# Fitting a nanobody to a GIY-YIG domain

The surface this nanobody covers, on a GIY-YIG domain-containing protein from Flavobacterium, combines an exposed strand bearing glutamates with neighboring helices rich in aromatic and aliphatic side chains.

Target sequence: MKFYYVYILRCFDGTFYTGITNNVEARLNQHNAGLNPESYTYTRRPVNLEYIQEFTDPAQAIAFEKKFKKWSKAKKEALIKNDFDAIQALAECRNASHSKYKP

Starting nanobody: EVQLLESGGGLVQPGGSLRLSCAASGRTSSITRMGWFRQAPGKGREFVATINVRFGIPYYGDSVKGRFTISRDNSKNTAYLQMNSLRAEDTAVYYCAASEGNRVSGRYESYYDYWGQGTQVTVSS

The two are predicted to dock like this:
């Protein structure tokens, strides 16, 4: 079973980056190491992982990443804070943790 | 602060169907994921299905993929497991679970914060 992750990083300047990977830890390390000078995150390091969404279907992951990239900063903030009412209010106007990883 | 109550278990013939429900109550606004696990006699607990509460994105264990469907009612804090084409090996106690995290895997039981008491599903002719 293969897994695909759509993830949100918070950049040093407070903006968000949305990406897709099959290995979040390795990709986060690559962002912070500056391995791609053309990346949005290169000049905005360090970056911190704020959210992941798991998929087993790569087509669903790709579609979700495209949708997520269009989300406003306010909507991403609300999601990260687990503020469900704020997420729903923002979505309704346009018609539309948690987590907490426990080792 | 969150309680989970499973219902819908019972006795069914091979090839039949059952629908399980898991109602969450209490401080449910923090829940980010709901899932189903099962435990057959003499075996460890097995991952069955999970769904992201915010986006309704599901995935399944290999043994049930294509036969079981997890869903959630957006207006209720209730997850459902539709079980079709049931087999004798599906006989188990089915447990509902819920998680509160933004960075948790849905496939590992250690990442779930709340658990129901379980409901028995028996597939026998």

All structures and binding outcomes here are computational estimates, and none has been measured. Numbering runs sequentially along each chain, not by an antibody scheme, and residues belong to the binder unless labelled as the target's. Each candidate mutates the working design, the best so far, and its mutations are kept only if it comes out ahead.

## Candidate 1

What does S105D/R107D do in CDR3, where Ser105 hydrogen-bonds to target Glu54 and Arg107 rests against target Phe3?

Prediction: It is expected to hurt badly, leaving no reliable binding pose. Target Glu54 probably repels the added negative charges.

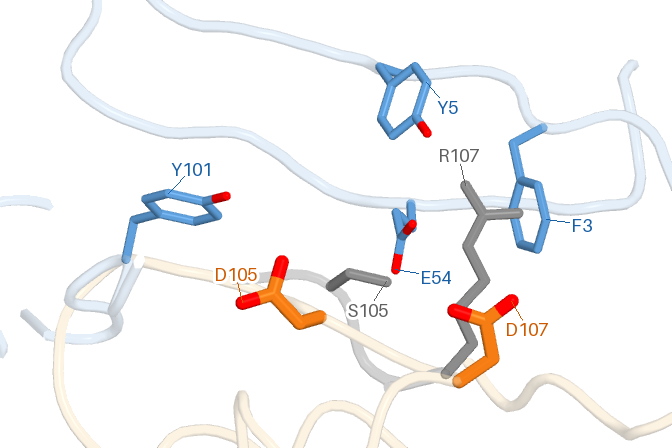
S105D/R107D overlaid on the earlier pose, with old side chains gray, new ones orange, and target Phe3, Tyr5 and Glu54 blue. Only one of the repeated predictions is pictured each time, with dashes for its possible hydrogen bonds; the text follows the consensus of the predictions, so the two can differ.

## Candidate 2

How does R103I/Y111P fare? Arg103 touches target Leu49 and Glu50, hydrogen-bonding to the former's backbone, while Tyr111 grazes target Pro103.

Prediction: It severely underperforms in silico and cannot be placed confidently. The cause could be lost arginine contacts or proline distorting the loop.

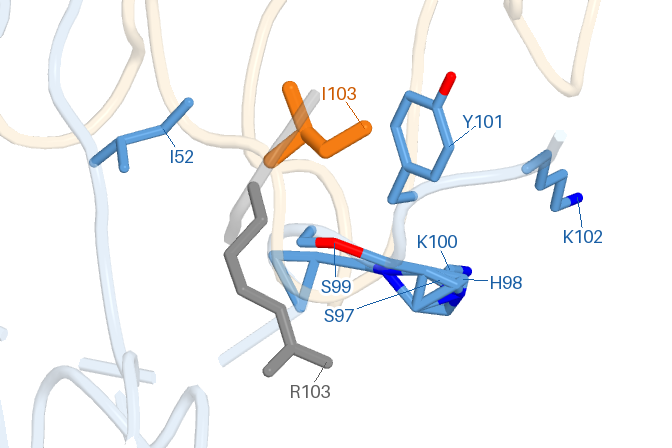
R103I overlaid on the earlier pose, near target Ile52 and Tyr101.

## Candidate 3

What about G101T/N102R? Gly101 has no steady contact, but Asn102 touches target Tyr51, pairs backbones with target Ile52 and hydrogen-bonds to the target's Ile80 backbone.

Prediction: This is a far poorer predicted binder, with no dependable pose. Either larger side chain might crowd the backbone pairing.

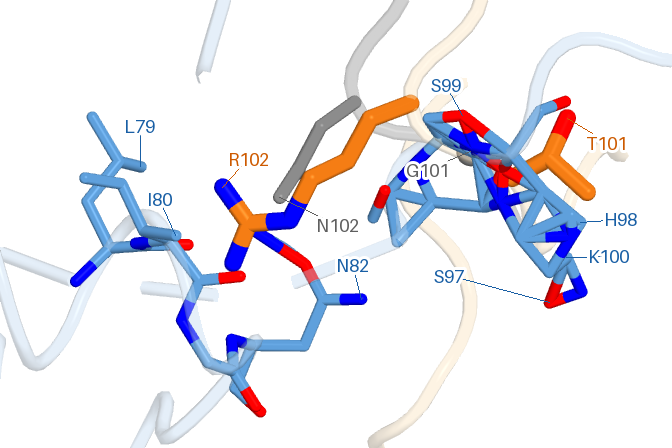
G101T/N102R overlaid on the earlier pose, near target Leu79, Ile80 and Asn82.

## Candidate 4

What follows from R103T/S110R, which replaces the arginine beside target Leu49 and Glu50 and a serine with no steady contact?

Prediction: It comes out ahead and becomes the working design. Thr103 touches target Leu49, Glu50 and Tyr51, while Arg110 stays unengaged. The pose shifts: Arg33 forms a salt bridge with target Glu54, Asn52 hydrogen-bonds to target Tyr51, and the Ser29 backbone bonds to target Asn82. Compact threonine may allow closer seating, though neither mutation is tested alone.

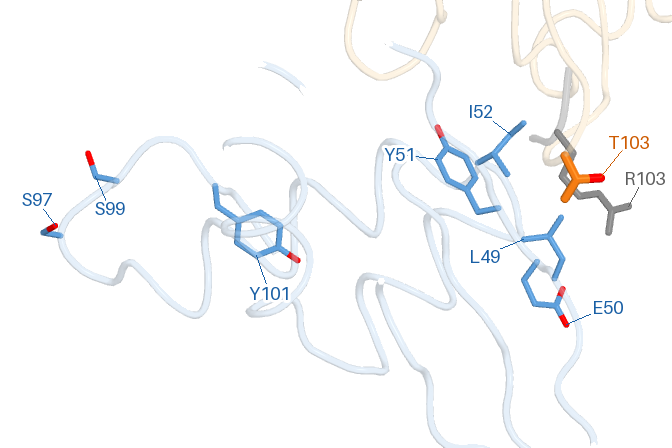
R103T beside target Leu49, Glu50, Tyr51 and Ile52.

## Candidate 5

Does S29G matter in CDR1, where the Ser29 backbone hydrogen-bonds to target Asn82?

Prediction: Modelled binding is essentially unchanged. Glycine keeps the bond, which needs no side chain.

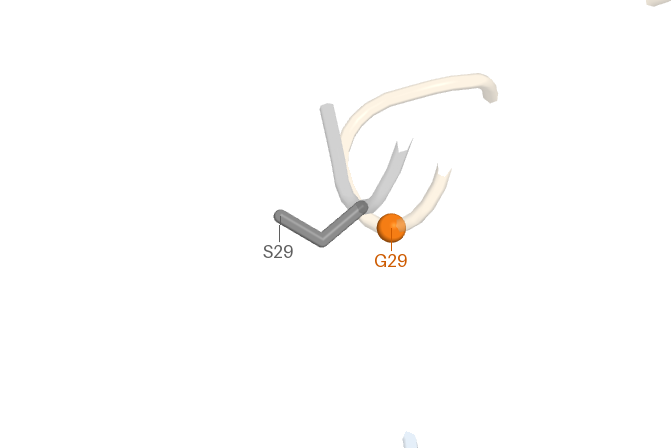
S29G, with no target residue close enough to draw.

## Candidate 6

What happens with S29A/N102T, given that Ser29 bonds to target Asn82 and Asn102 engages target Tyr51, Ile52 and Ile80?

Prediction: The pair is predicted to destabilize the complex greatly, and no convincing pose emerges. Since position 29 tolerates glycine, losing Asn102 is the likelier cause.

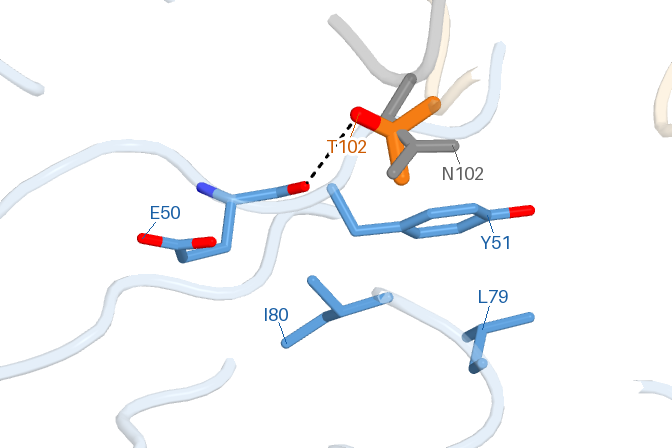
N102T near target Glu50, Tyr51, Leu79 and Ile80.

## Candidate 7

How does R54L/T103R compare? Arg54 in CDR2 lies against target Leu79 and Phe84, and Thr103 against target Leu49, Glu50 and Tyr51.

Prediction: It underperforms in silico. Leu54 keeps only target Phe84, and Arg103 finds no steady partner. Asn52 and Phe55 lose target Tyr51, and Ser29 loses its bond. Restoring Arg103 may partly undo the earlier reseating.

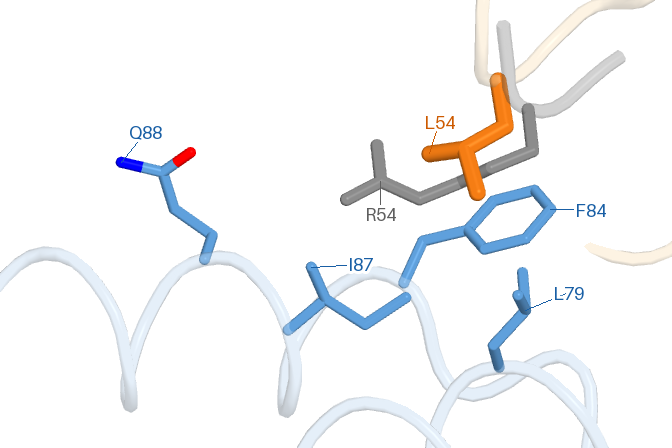
R54L near target Leu79, Phe84 and Ile87.

## Candidate 8

What does S30L/Y59F change? Ser30 brushes target Asn82, while Tyr59 contacts target Phe3, Glu54 and Thr56 and hydrogen-bonds to that glutamate.

Prediction: It comes out behind. Leu30 gains a backbone bond to target Asn82 and Phe55 reaches target Phe68, but Thr103 loses target Tyr51. Phe59 adds contact with target Phe55 yet lacks the hydroxyl for bonding to the glutamate, plausibly the costlier change.

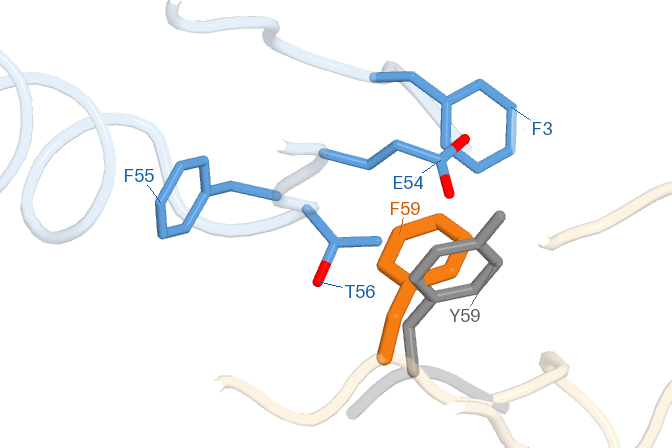
Y59F among target Phe3, Glu54, Phe55 and Thr56.

## Candidate 9

What comes of R54H/S105G, with Arg54 resting on target Leu79 and Phe84, and Ser105 bonded to target Glu54?

Prediction: The computed result is about level. His54 disengages, and Gly105 bonds to the glutamate through its backbone. A shifted pose adds contacts with target Met1, Tyr5 and Ile52 but sheds others with target Tyr51 and Asn82, perhaps an even trade.

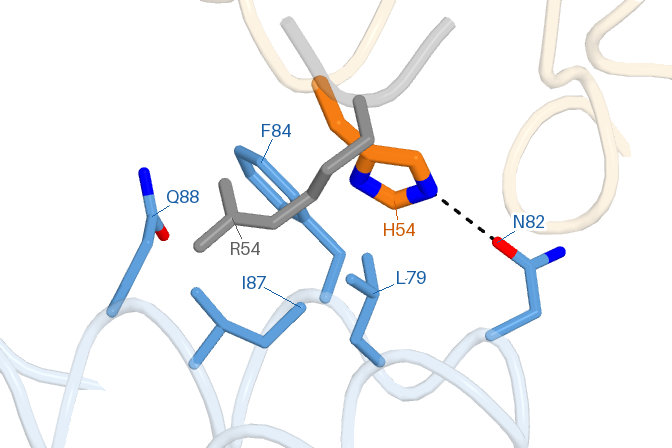
R54H near target Leu79, Asn82 and Phe84.

## Candidate 10

And R54A alone, trimming the side chain that lies on target Leu79 and Phe84?

Prediction: It is predicted to stabilize the complex and is carried forward. Ala54 still touches target Phe84, and Asn102 gains a hydrogen bond to target Asn82. Ser29 loses its bond, and packing on target Gln53 and Tyr51 thins. A small, uncharged group may suit this greasy patch, though the contacts alone do not explain the gain.

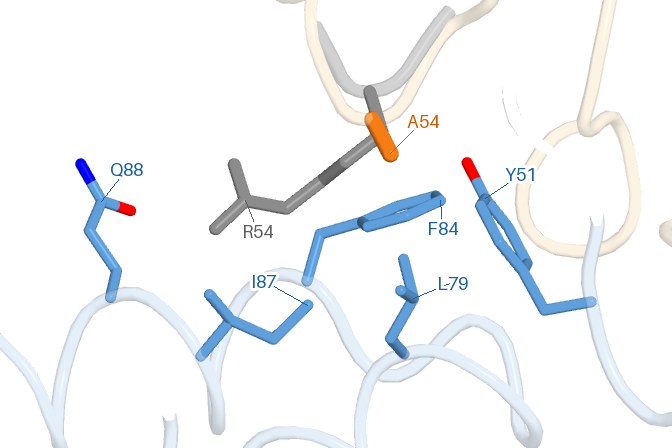
R54A near target Tyr51, Leu79 and Phe84.

## Candidate 11

What is the effect of V53M/T103Y, where Val53 touches target Phe84 and Thr103 touches target Leu49 and Glu50?

Prediction: It falls far behind, without a trustworthy pose. Either larger residue may exceed the available room.

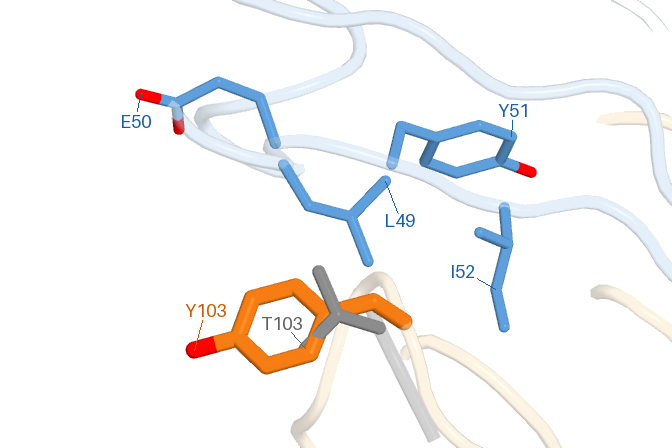
T103Y beside target Leu49, Glu50, Tyr51 and Ile52.

## Candidate 12

Does S29T make a difference, now that Ser29 only grazes target Asn82?

Prediction: Expected binding holds steady. Threonine makes the same glancing contact, suggesting a peripheral position.

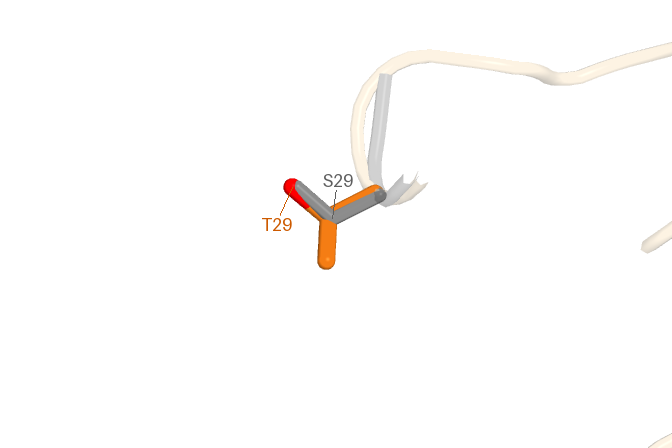
S29T, with no target residue near enough to show.

## Candidate 13

What if S105A removes the hydroxyl that bonds to target Glu54?

Prediction: It roughly ties in silico. Ala105 skims target Ile52 and Glu54. In possible compensation, Arg107 gains a hydrogen bond to target Tyr5 and a salt bridge with target Glu54, while Thr103 regains target Tyr51.

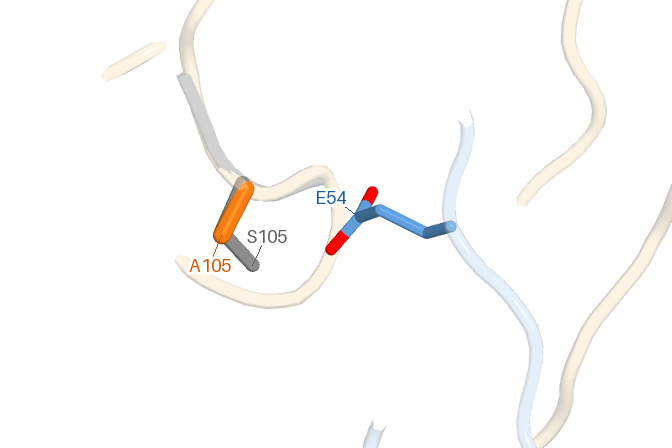
S105A beside target Glu54.

## Candidate 14

How does N102V fare, replacing the asparagine that touches target Tyr51 and bonds to target Ile52, Ile80 and Asn82?

Prediction: This single mutation makes a much poorer predicted binder, with no reliable pose. Valine cannot form side-chain hydrogen bonds, and its branching may disturb the backbone pairing.

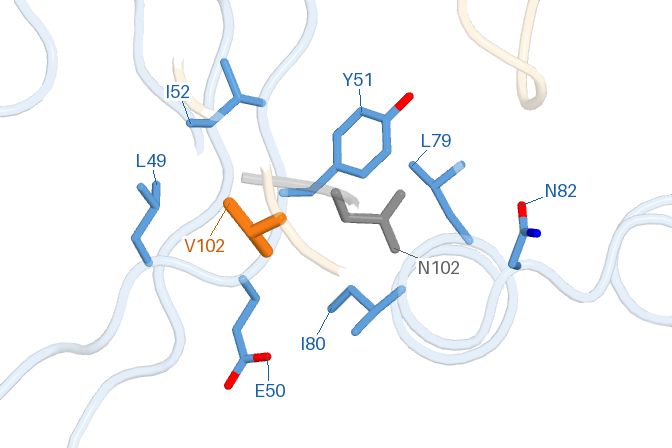
N102V among target Tyr51, Ile52, Ile80 and Asn82.

## Candidate 15

What does T32S/S105Y do, where Thr32 brushes target Asn82 and Ser105 bonds to target Glu54?

Prediction: It outperforms the working design in silico and replaces it. Tyr105 lies across target Tyr5, Ile52 and Glu54, while Ser32 remains marginal. The Arg107 and Thr103 contacts seen with S105A return. Because those brought no net gain there, the ring's broader packing is the likely advantage, although T32S may contribute.

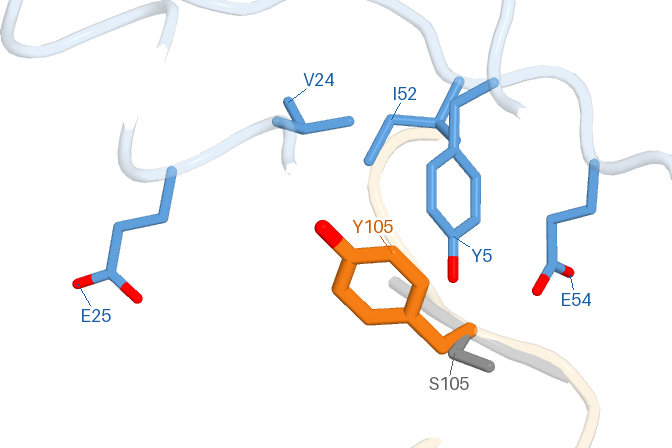
S105Y beside target Tyr5, Ile52 and Glu54.

## Candidate 16

What about N52S, shortening a residue that hydrogen-bonds to target Tyr51 and Gln53?

Prediction: Computed binding hardly moves. Serine keeps only the bond to target Gln53, so the other appears dispensable.

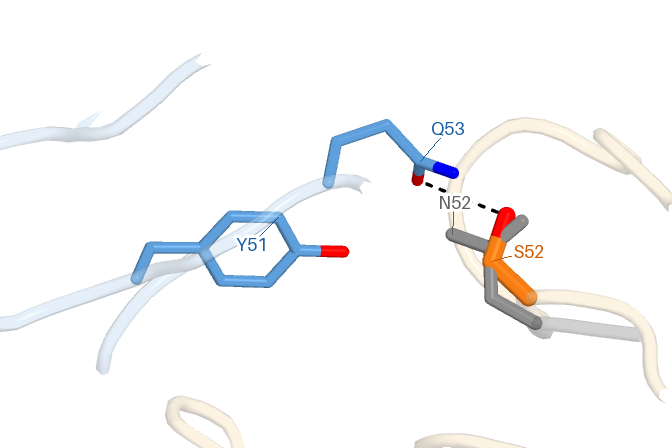
N52S beside target Tyr51 and Gln53.

## Candidate 17

Where does I57M/Y105D land? Ile57 nestles against target Gln53, Phe55 and Phe64, and Tyr105 against target Tyr5, Ile52 and Glu54.

Prediction: It is expected to hurt greatly, and the pose becomes uncertain. As in candidate 1, aspartate near target Glu54 suggests repulsion, but methionine may also fit poorly.

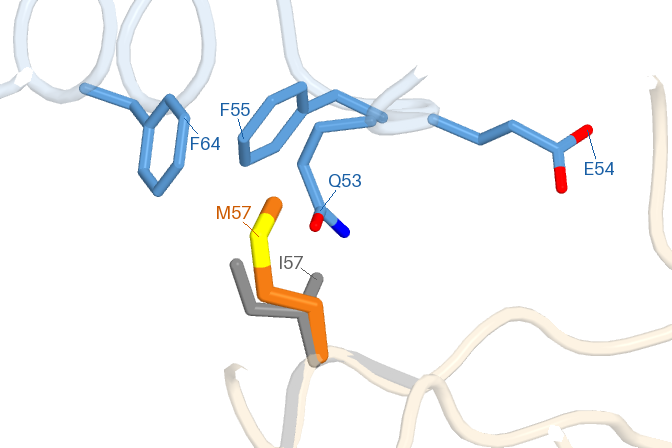
I57M overlaid on the earlier pose, near target Gln53, Phe55 and Phe64.

## Candidate 18

What happens when F55N replaces the ring surrounded by target Tyr51, Phe64, Phe68, Trp71 and Leu79?

Prediction: It is predicted to destabilize the complex severely, leaving no credible pose. Small, polar asparagine probably cannot fill this hydrophobic pocket.

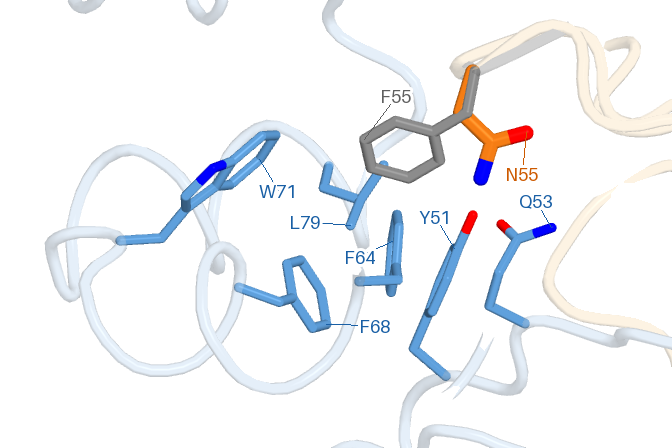
F55N overlaid on the earlier pose, among target Tyr51, Phe64, Phe68, Trp71 and Leu79.

## Candidate 19

Does S30T matter, with the Ser30 backbone now hydrogen-bonded to target Asn82?

Prediction: Modelled binding stays about the same, so serine remains. Threonine preserves the bond, and its extra methyl apparently adds little.

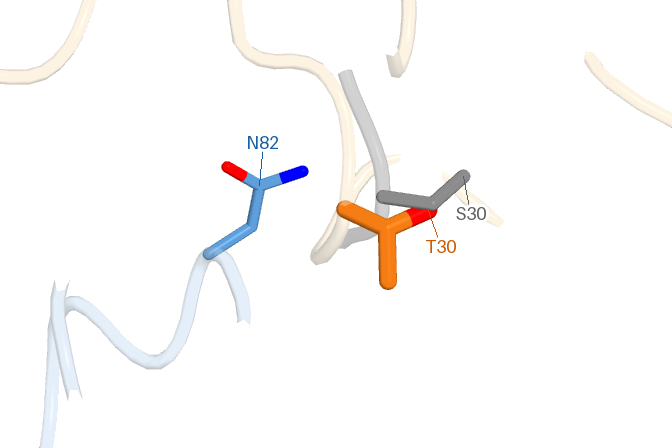
S30T beside target Asn82.

## What this target wants

The best design is candidate 15, carrying T32S/R54A/R103T/S105Y/S110R. It is a far better predicted binder than the start, with a confidently modelled interface.

Final sequence: EVQLLESGGGLVQPGGSLRLSCAASGRTSSISRMGWFRQAPGKGREFVATINVAFGIPYYGDSVKGRFTISRDNSKNTAYLQMNSLRAEDTAVYYCAASEGNTVYGRYERYYDYWGQGTQVTVSS

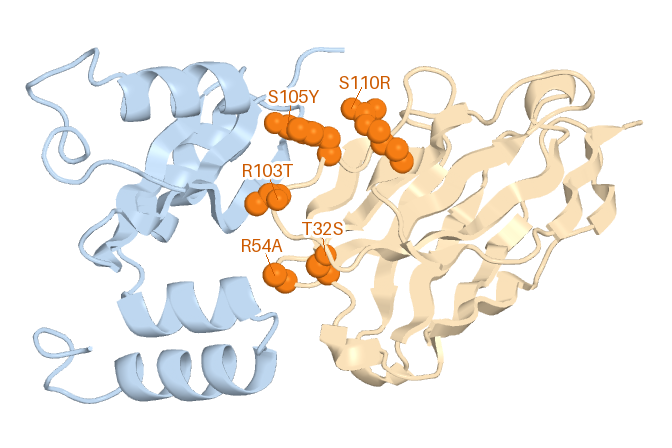
The final complex, with the target pale blue, the binder pale orange and side chains that differ from the start as orange spheres.

The predictions favor two anchors: phenylalanine at binder position 55, filling the target's aromatic pocket, and asparagine at 102, pairing with the target strand at Ile52 while bonding to target Ile80 and Asn82. Around target Glu54, they favor hydrogen-bond donors and positive charge, supplied by Tyr59, the Gly106 backbone, Arg33 and Arg107, with Tyr105 adding aromatic packing.

Compact residues appear to suit the rest: Val53 and Ala54 against target Phe84, Ile57 beside target Phe64, and Thr103 along the strand. Positions 29, 30 and 52 tolerate conservative swaps. The predictions argue most clearly against replacing either anchor. Less directly, since these mutations come in pairs, they disfavor acidic residues near target Glu54, bulky residues at 103 and removing the Tyr59 hydroxyl.